The surface this binder covers is a largely helical face of a BON domain-containing protein from a Caldilineaceae bacterium. Small and nonpolar side chains lie along its helices, with polar and charged ones around them. The binder is a nanobody (VHH), and both chains are numbered sequentially, not by an antibody scheme.

Target sequence: MRIPFLTKRFNDNALDQCVMVSLESDGLIDVTRLAIKSDNGVITIAGRTRNVFEKKRVGNVAQQGLDAAGLRFQQIVDRIVIE

Starting binder: QVQLQESGGGVVGPGGSLRLACAFSGRSLIPSAWAWFRQTPGEERDFVAAISIPNGSTSYGDFVEGRFTITRDNAKNTVNLQMNFLKPEDTADYYCAAIVRKKDRPLSFYWGQGTQVTVSS

The predicted pose of the binder on its target:
């Protein structure tokens, strides 16, 4: 039976868009240097930030947006490089 | 006190159109972004559309397929969702969100009460 293939467990597009709009709305994060991609509820945020505080802010804002939207996800994976 | 109010929901036949609007119903704030979500009973909220105020960029959920358009009116501090070619699958409660950033504070999310859209044959 191949039901897991045909059943959407997580709404990955909604996760990506919710994170992106939350980061864009923050105003202190340069979203043009970030990439967000969700796969089965695992949200990977990659790219570059200028310092550790911006990197932590990205994670916090992403979490806040997902919580406010009430979207289920598994985890946020931080692949951000500090330049 | 800060509250959002959606309007424009209703009942329409398949292929029809509706225009949703959202505004502050009391004290206004200046949002950094507007978003629309929708929800059917027993399901999670689904992303419909968003517009970023600083750069005007827009995004849409995959199911929109070019049928909806989000626009903002900064002078009136409102957001609209034009919904065309409506399908029964679009039946849901539609929620507006305003995302506000104040200097040196976490993001604040303000939600409306929702407006029902029903597409019935």
């Amino acid at each position: 039976m191949r039901i897991p293939f045909l059943t959407k467990r997580f709404n990955d597009n909604a996760l990506d868009q919710c994170v992106m709009v939350s980061l864009e709305s923050d105003g202190l994060i340069d979203v043009t240097r970030l990439a967000i991609k969700s796969d089965n509820g695992v949200i990977t945020i990659a790219g570059r930030t200028r310092n550790v505080f911006e990197k932590k802010r990205v994670g916090n804002v992403a979490q806040q947006g997902l919580d406010a939207a009430g979207l289920r996800f598994q985890q946020i994976v931080d692949r951000i490089v500090i330049e | 006190q800060v509250q959002l109010q959606e309007s424009g929901g209703g009942v329409v036949g398949p292929g029809g159109s509706l225009r949703l609007a959202c505004a502050f119903s009391g004290r206004s704030l200046i949002p950094s972004a507007w978003a629309w979500f929708r929800q059917t009973p027993g399901e999670e909220r689904d992303f419909v559309a968003a517009i970023s105020i600083p750069n005007g960029s827009t995004s849409y959920g995959d199911f929109v397929e070019g049928r909806f358009t989000i626009t903002r009116d900064n002078a009136k501090n409102t957001v609209n969702l034009q919904m065309n070619f409506l399908k029964p699958e679009d039946t849901a409660d539609y929620y507006c969100a305003a995302i506000v950033r104040k200097k040196d504070r976490p993001l604040s999310f303000y939600w409306g009460q929702g407006t029902q859209v029903t597409v019935s044959s």

Every structure and outcome here is a computed prediction, and none is a laboratory measurement.

At the start, the binder's CDR3 lays I99 on target V21, L107 on S22, and F109 on G65 and A68. Its framework also takes part, with F47 against target A14 and Q17, F37 and W111 against A69, and E44 in a salt bridge with R72. Each candidate makes one swap in the baseline, meaning the best design so far.

The predicted binding verdict for L107→R in CDR3 is that it worsens. The leucine rests on target S22, and the arginine candidate has no reliable modelled pose. A long, charged side chain may be a poor substitute for compact nonpolar packing.

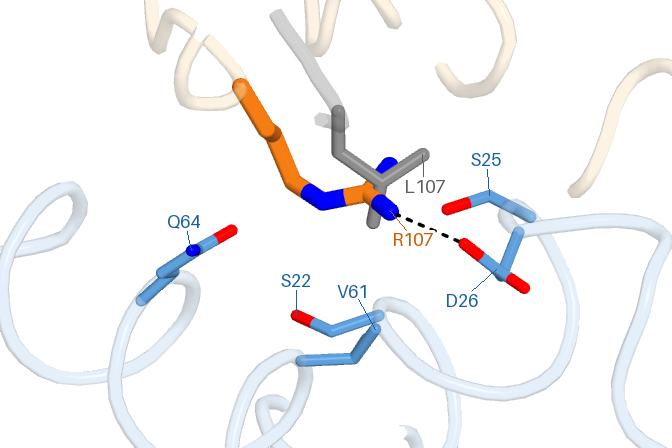
L107→R near target S22, D26 and Q64, with the old side chain gray, the new one orange and target residues blue. Each close-up shows one of several predicted models, with close polar atoms joined by dashes; the description keeps to bonds found in a majority of the models.

Carrying I99→E, also in CDR3, the binder is predicted to form a far weaker interaction than the baseline. Isoleucine packs against target V21, whereas glutamate leaves the binder's placement uncertain. A carboxylate is costly to take out of water, and valine offers no compensating partner.

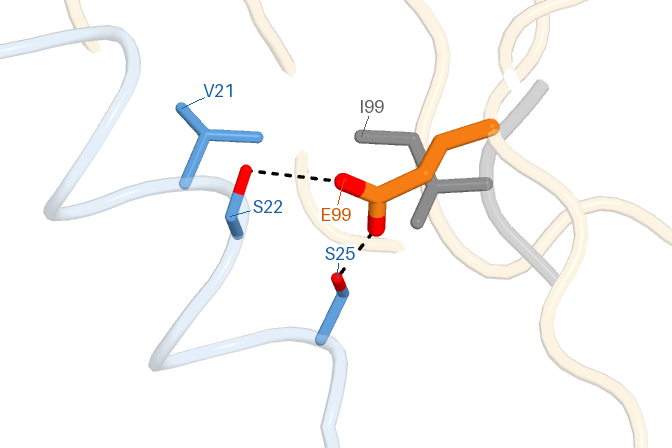
I99→E beside target V21, S22 and S25.

The binder with L107→V should, by prediction, bind less avidly than the baseline. No trustworthy pose emerges to show what becomes of the contact with target S22. Valine is nonpolar too, so leucine's reach or shape probably matters.

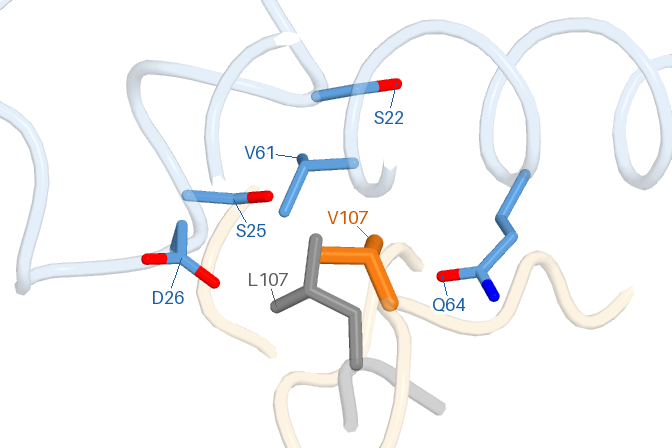
L107→V with target S22, V61 and Q64.

Evaluated next, F109→H in CDR3 hurts predicted binding greatly. Phenylalanine lies over target G65 and A68, whose minimal side chains let a flat ring approach the helix closely. Histidine gives no dependable pose, perhaps because its smaller, polar ring suits that patch poorly.

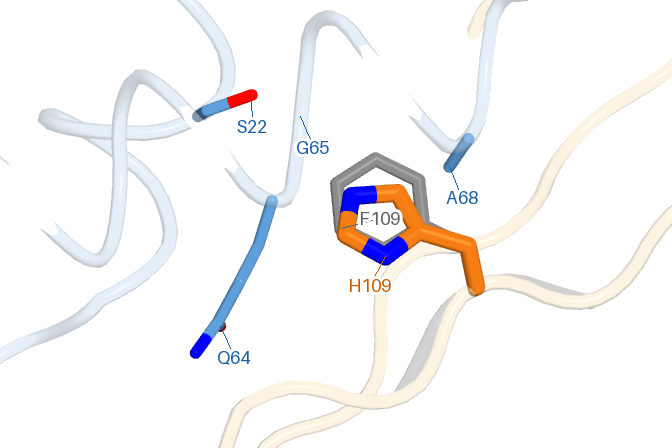
F109→H near target G65 and A68.

S52→V in CDR2 is predicted to make the binder far more potent at binding. Serine only grazes target E24, but valine packs against it, plausibly using the methylene groups beneath the glutamate's charge. Binder S57 also gains a hydrogen bond to E24, while F109 leaves target G65.

This candidate becomes the baseline. In its model, binder F109 covers target A68 and A69, R101 forms a salt bridge with D26, and both R101 and the backbone of L107 hydrogen-bond to target Q64.

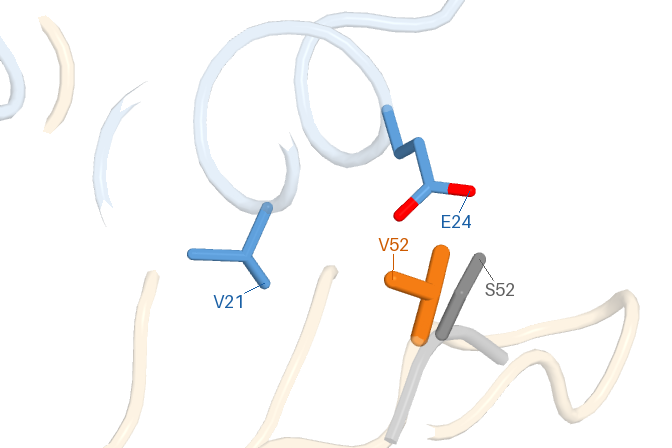
S52→V beside target V21 and E24.

Set against this baseline, the F109→V variant shows far inferior predicted binding. Valine keeps the contact with target A68 but not A69. Binder I99 comes off V21, and R101 trades its D26 salt bridge and Q64 hydrogen bond for a bond to the D26 backbone. Removing the ring seems to unsettle the rest of CDR3.

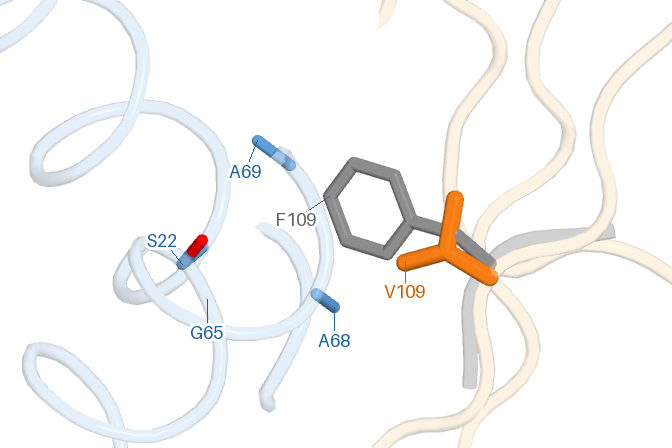
F109→V with target A68 and A69.

For I99→M, the verdict is worsened predicted binding. Methionine still packs on target V21, although binder R101 loses its hydrogen bond to Q64. A flexible, unbranched chain may support the loop less well than isoleucine does.

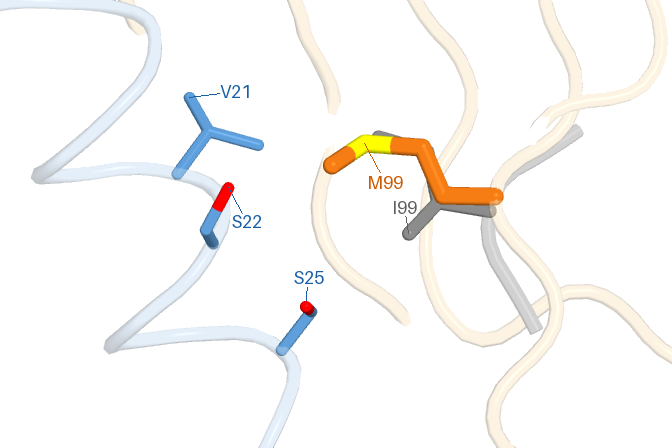
I99→M near target V21, S22 and S25.

With F109→R, the modelled interaction is much weaker than the baseline's. The ring that covered target A68 and A69 is gone, and no pose can be assigned with confidence. Alanines give a guanidinium group nothing to pair with, which is a likely cause.

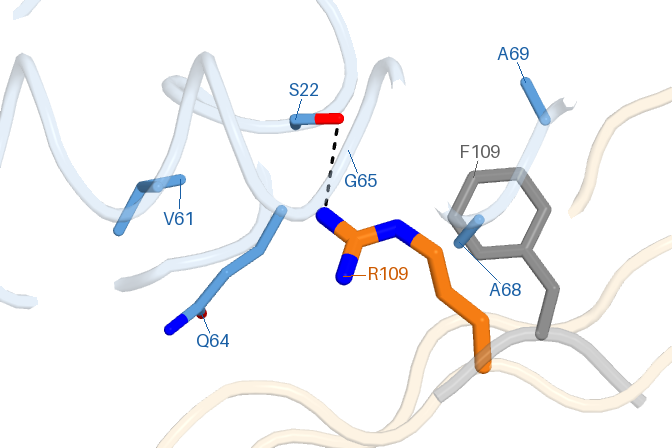
F109→R among target Q64, G65, A68 and A69.

The binder with I99→N is expected to bind far less avidly. Asparagine hydrogen-bonds to target S25 but gives up the packing on V21. Binder L107 leaves S22, and both L107 and R101 lose their bonds to Q64, though R101 gains one to the D26 backbone. The new polar contacts apparently cannot repay these losses.

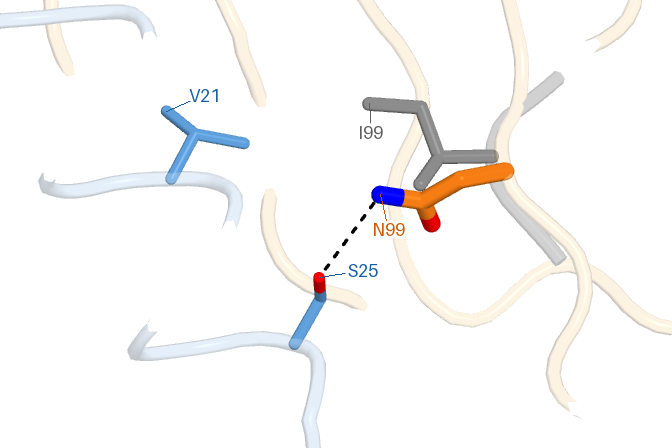
I99→N with target V21 and S25.

On evaluation, F109→K badly hurts predicted binding. As with arginine, the packing on target A68 and A69 gives way to an uncertain pose. Lysine's hydrocarbon stem is presumably no replacement for a broad, uncharged ring.

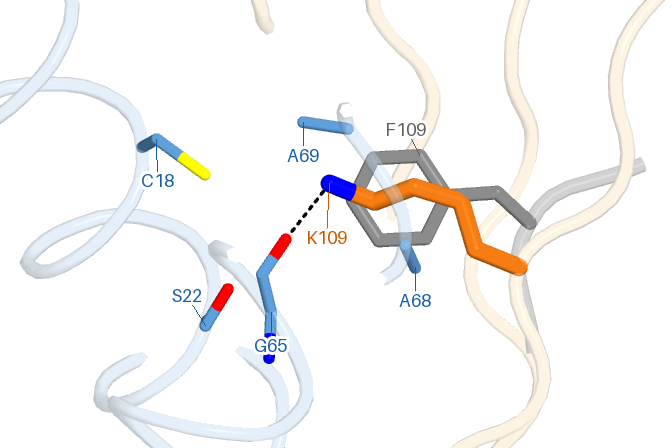
F109→K near target S22, A68 and A69.

I99→T is predicted to render the binder far less potent at binding. Threonine branches like isoleucine but is shorter and polar, and it merely brushes target S25 instead of packing on V21. Binder S59 gains a hydrogen bond to Q17, while R101 loses Q64 and F109 loses A69. Branching alone does not appear sufficient.

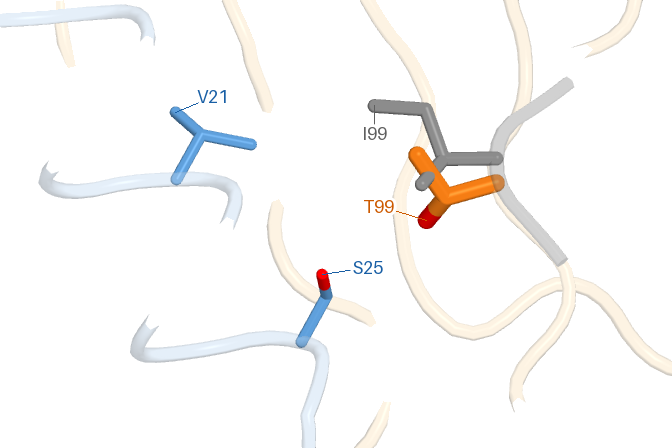
I99→T beside target V21 and S25.

Against the baseline, the F109→Y variant has inferior computed binding. Tyrosine stays on target A68 and hydrogen-bonds to S22, but leaves A69. Binder F47 gains contact with V21 as I99 loses it, and R101 drops its bond to Q64 while gaining one to the D26 backbone. The ring probably limits the damage, with the hydroxyl shifting how it sits.

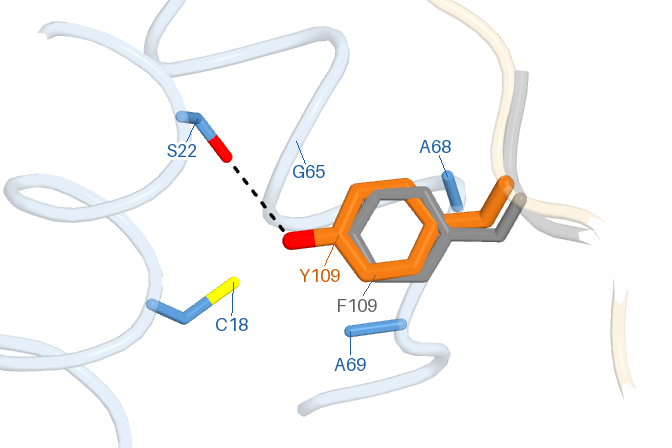
F109→Y with target S22, A68 and A69.

The verdict on L107→N is that predicted binding worsens. Leucine packs on target S22 and bonds to Q64 through its backbone, whereas asparagine only skims D26 and Q64. Binder I99 loses V21 and F109 regains G65. Binder R101 moves away from the like charge of target R57 but loses its D26 salt bridge. Similar size without nonpolar character seems inadequate here.

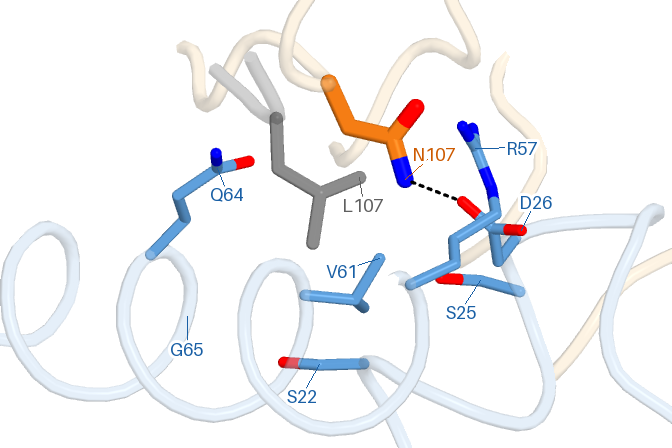
L107→N near target S22, D26 and Q64.

Carrying A33→H in CDR1, the binder forms a far weaker predicted interaction than the baseline. Alanine makes only glancing contact with target V21 and S25, and histidine yields no credible pose. There may simply be no room for a ring, so a light contact need not mean free space.

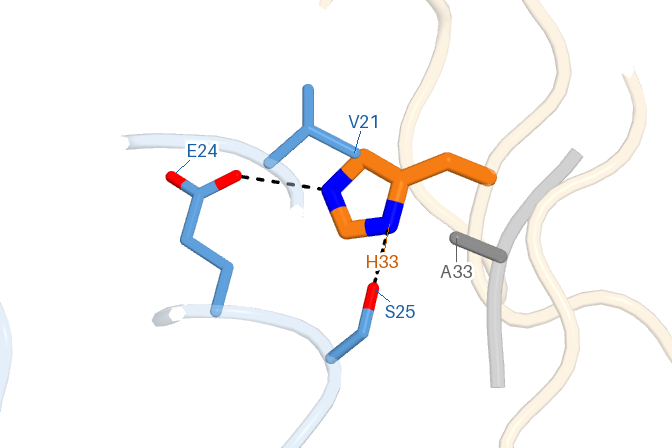
A33→H beside target V21, E24 and S25.

The binder with I99→F should bind much less avidly, according to the prediction. Phenylalanine packs on target V21 and reaches S22 as well, and binder S59 gains a hydrogen bond to Q17. However, binder S57 loses its bond to E24, and R101 and L107 lose theirs to Q64. The extra bulk seems to displace contacts elsewhere.

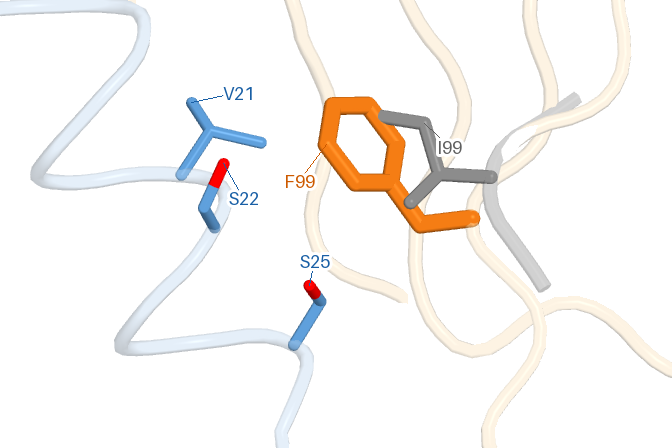
I99→F with target V21, S22 and S25.

S59→Q in CDR2 neither helps nor hurts predicted binding appreciably. Serine sits at the fringe of target Q17, while the longer glutamine packs on M20, and the backbone of binder Y60 gains a hydrogen bond to Q17. The contacts do not explain why these additions bring no clear benefit, and the swap is not kept.

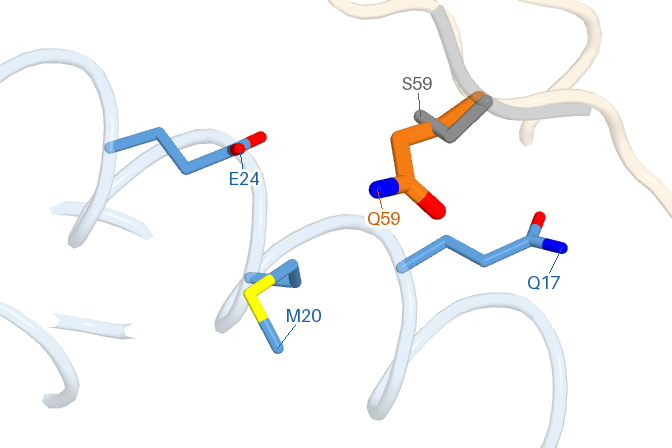
S59→Q near target Q17, M20 and E24.

S32→N in CDR1 is predicted to make the binder more potent at binding. Asparagine keeps serine's packing on target S25 and hydrogen-bonds to that residue's backbone, a bond the starting design has but the baseline lacks. The longer side chain plausibly reaches the backbone more easily. This swap joins S52→V in the new baseline.

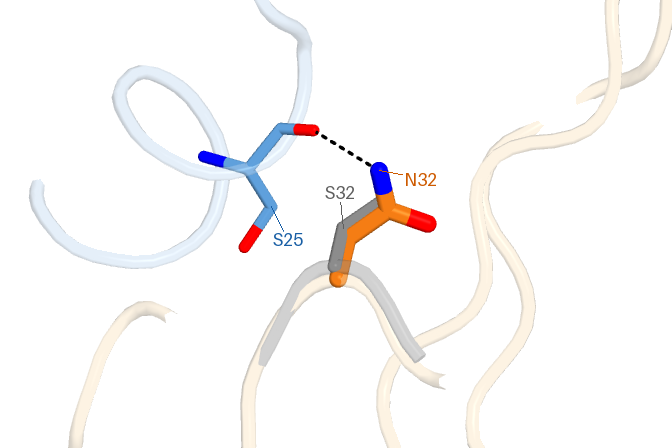
S32→N beside target S25.

Set against the updated baseline, F109→Y again gives inferior predicted binding. Tyrosine bonds to target S22 and packs on G65 and A68, but not A69. Binder F47 gains V21 and S59 bonds to Q17, while I99 loses V21 and the L107 backbone loses Q64. In both backgrounds, the new bond to S22 comes at the apparent expense of nonpolar packing by CDR3.

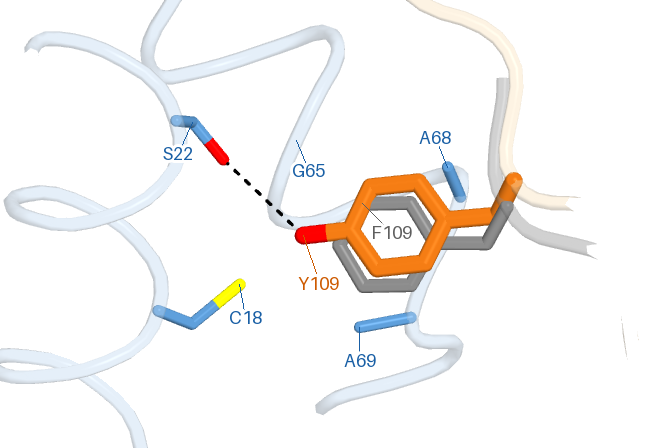
F109→Y among target S22, G65, A68 and A69.

The best design overall is S32→N/S52→V. Its modelled interface is confident, and its predicted binding is far better than that of the starting binder.

Final binder: QVQLQESGGGVVGPGGSLRLACAFSGRSLIPNAWAWFRQTPGEERDFVAAIVIPNGSTSYGDFVEGRFTITRDNAKNTVNLQMNFLKPEDTADYYCAAIVRKKDRPLSFYWGQGTQVTVSS

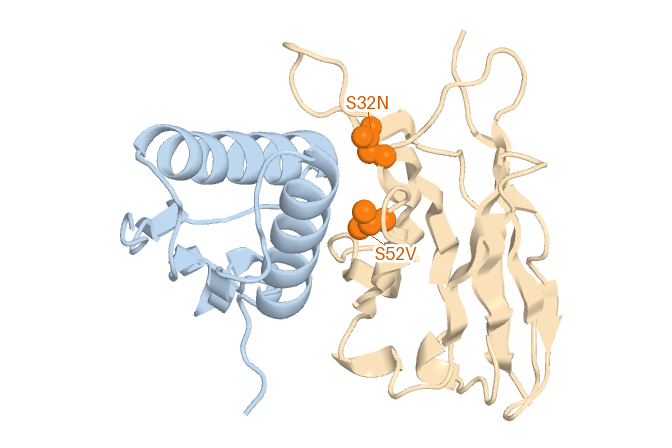
The whole final complex, with the target pale blue, the binder pale orange and the side chains that differ from the start as orange spheres.

For this target, the predictions favor closely fitted nonpolar side chains in the binder's CDR3: I99 on target V21, L107 on S22, and F109 across A68 and A69. Every replacement tried at these positions lowers predicted binding. The mildest losses at 99 and 109 come from methionine and tyrosine respectively, which retain much of the original size and character.

Beside this core, the predictions favor a small branched nonpolar residue at binder 52 against target E24, and an amide at binder 32 to reach the S25 backbone. Alanine is preferred to histidine at binder 33, while 59 accepts serine or glutamine. The final model also pairs binder R101 with target D26 and Q64, E44 with R72, D46 with N11 and D62 with N13. Binder F47 packs on A14 and Q17, and F37 and W111 on A69, although none of these supporting positions is tested by a swap.

The predictions argue against charged or polar side chains at binder 99, 107 and 109, against shortening those residues, and against rings at 33 or 99. An added contact is favored only when the surrounding packing and hydrogen bonds largely survive it.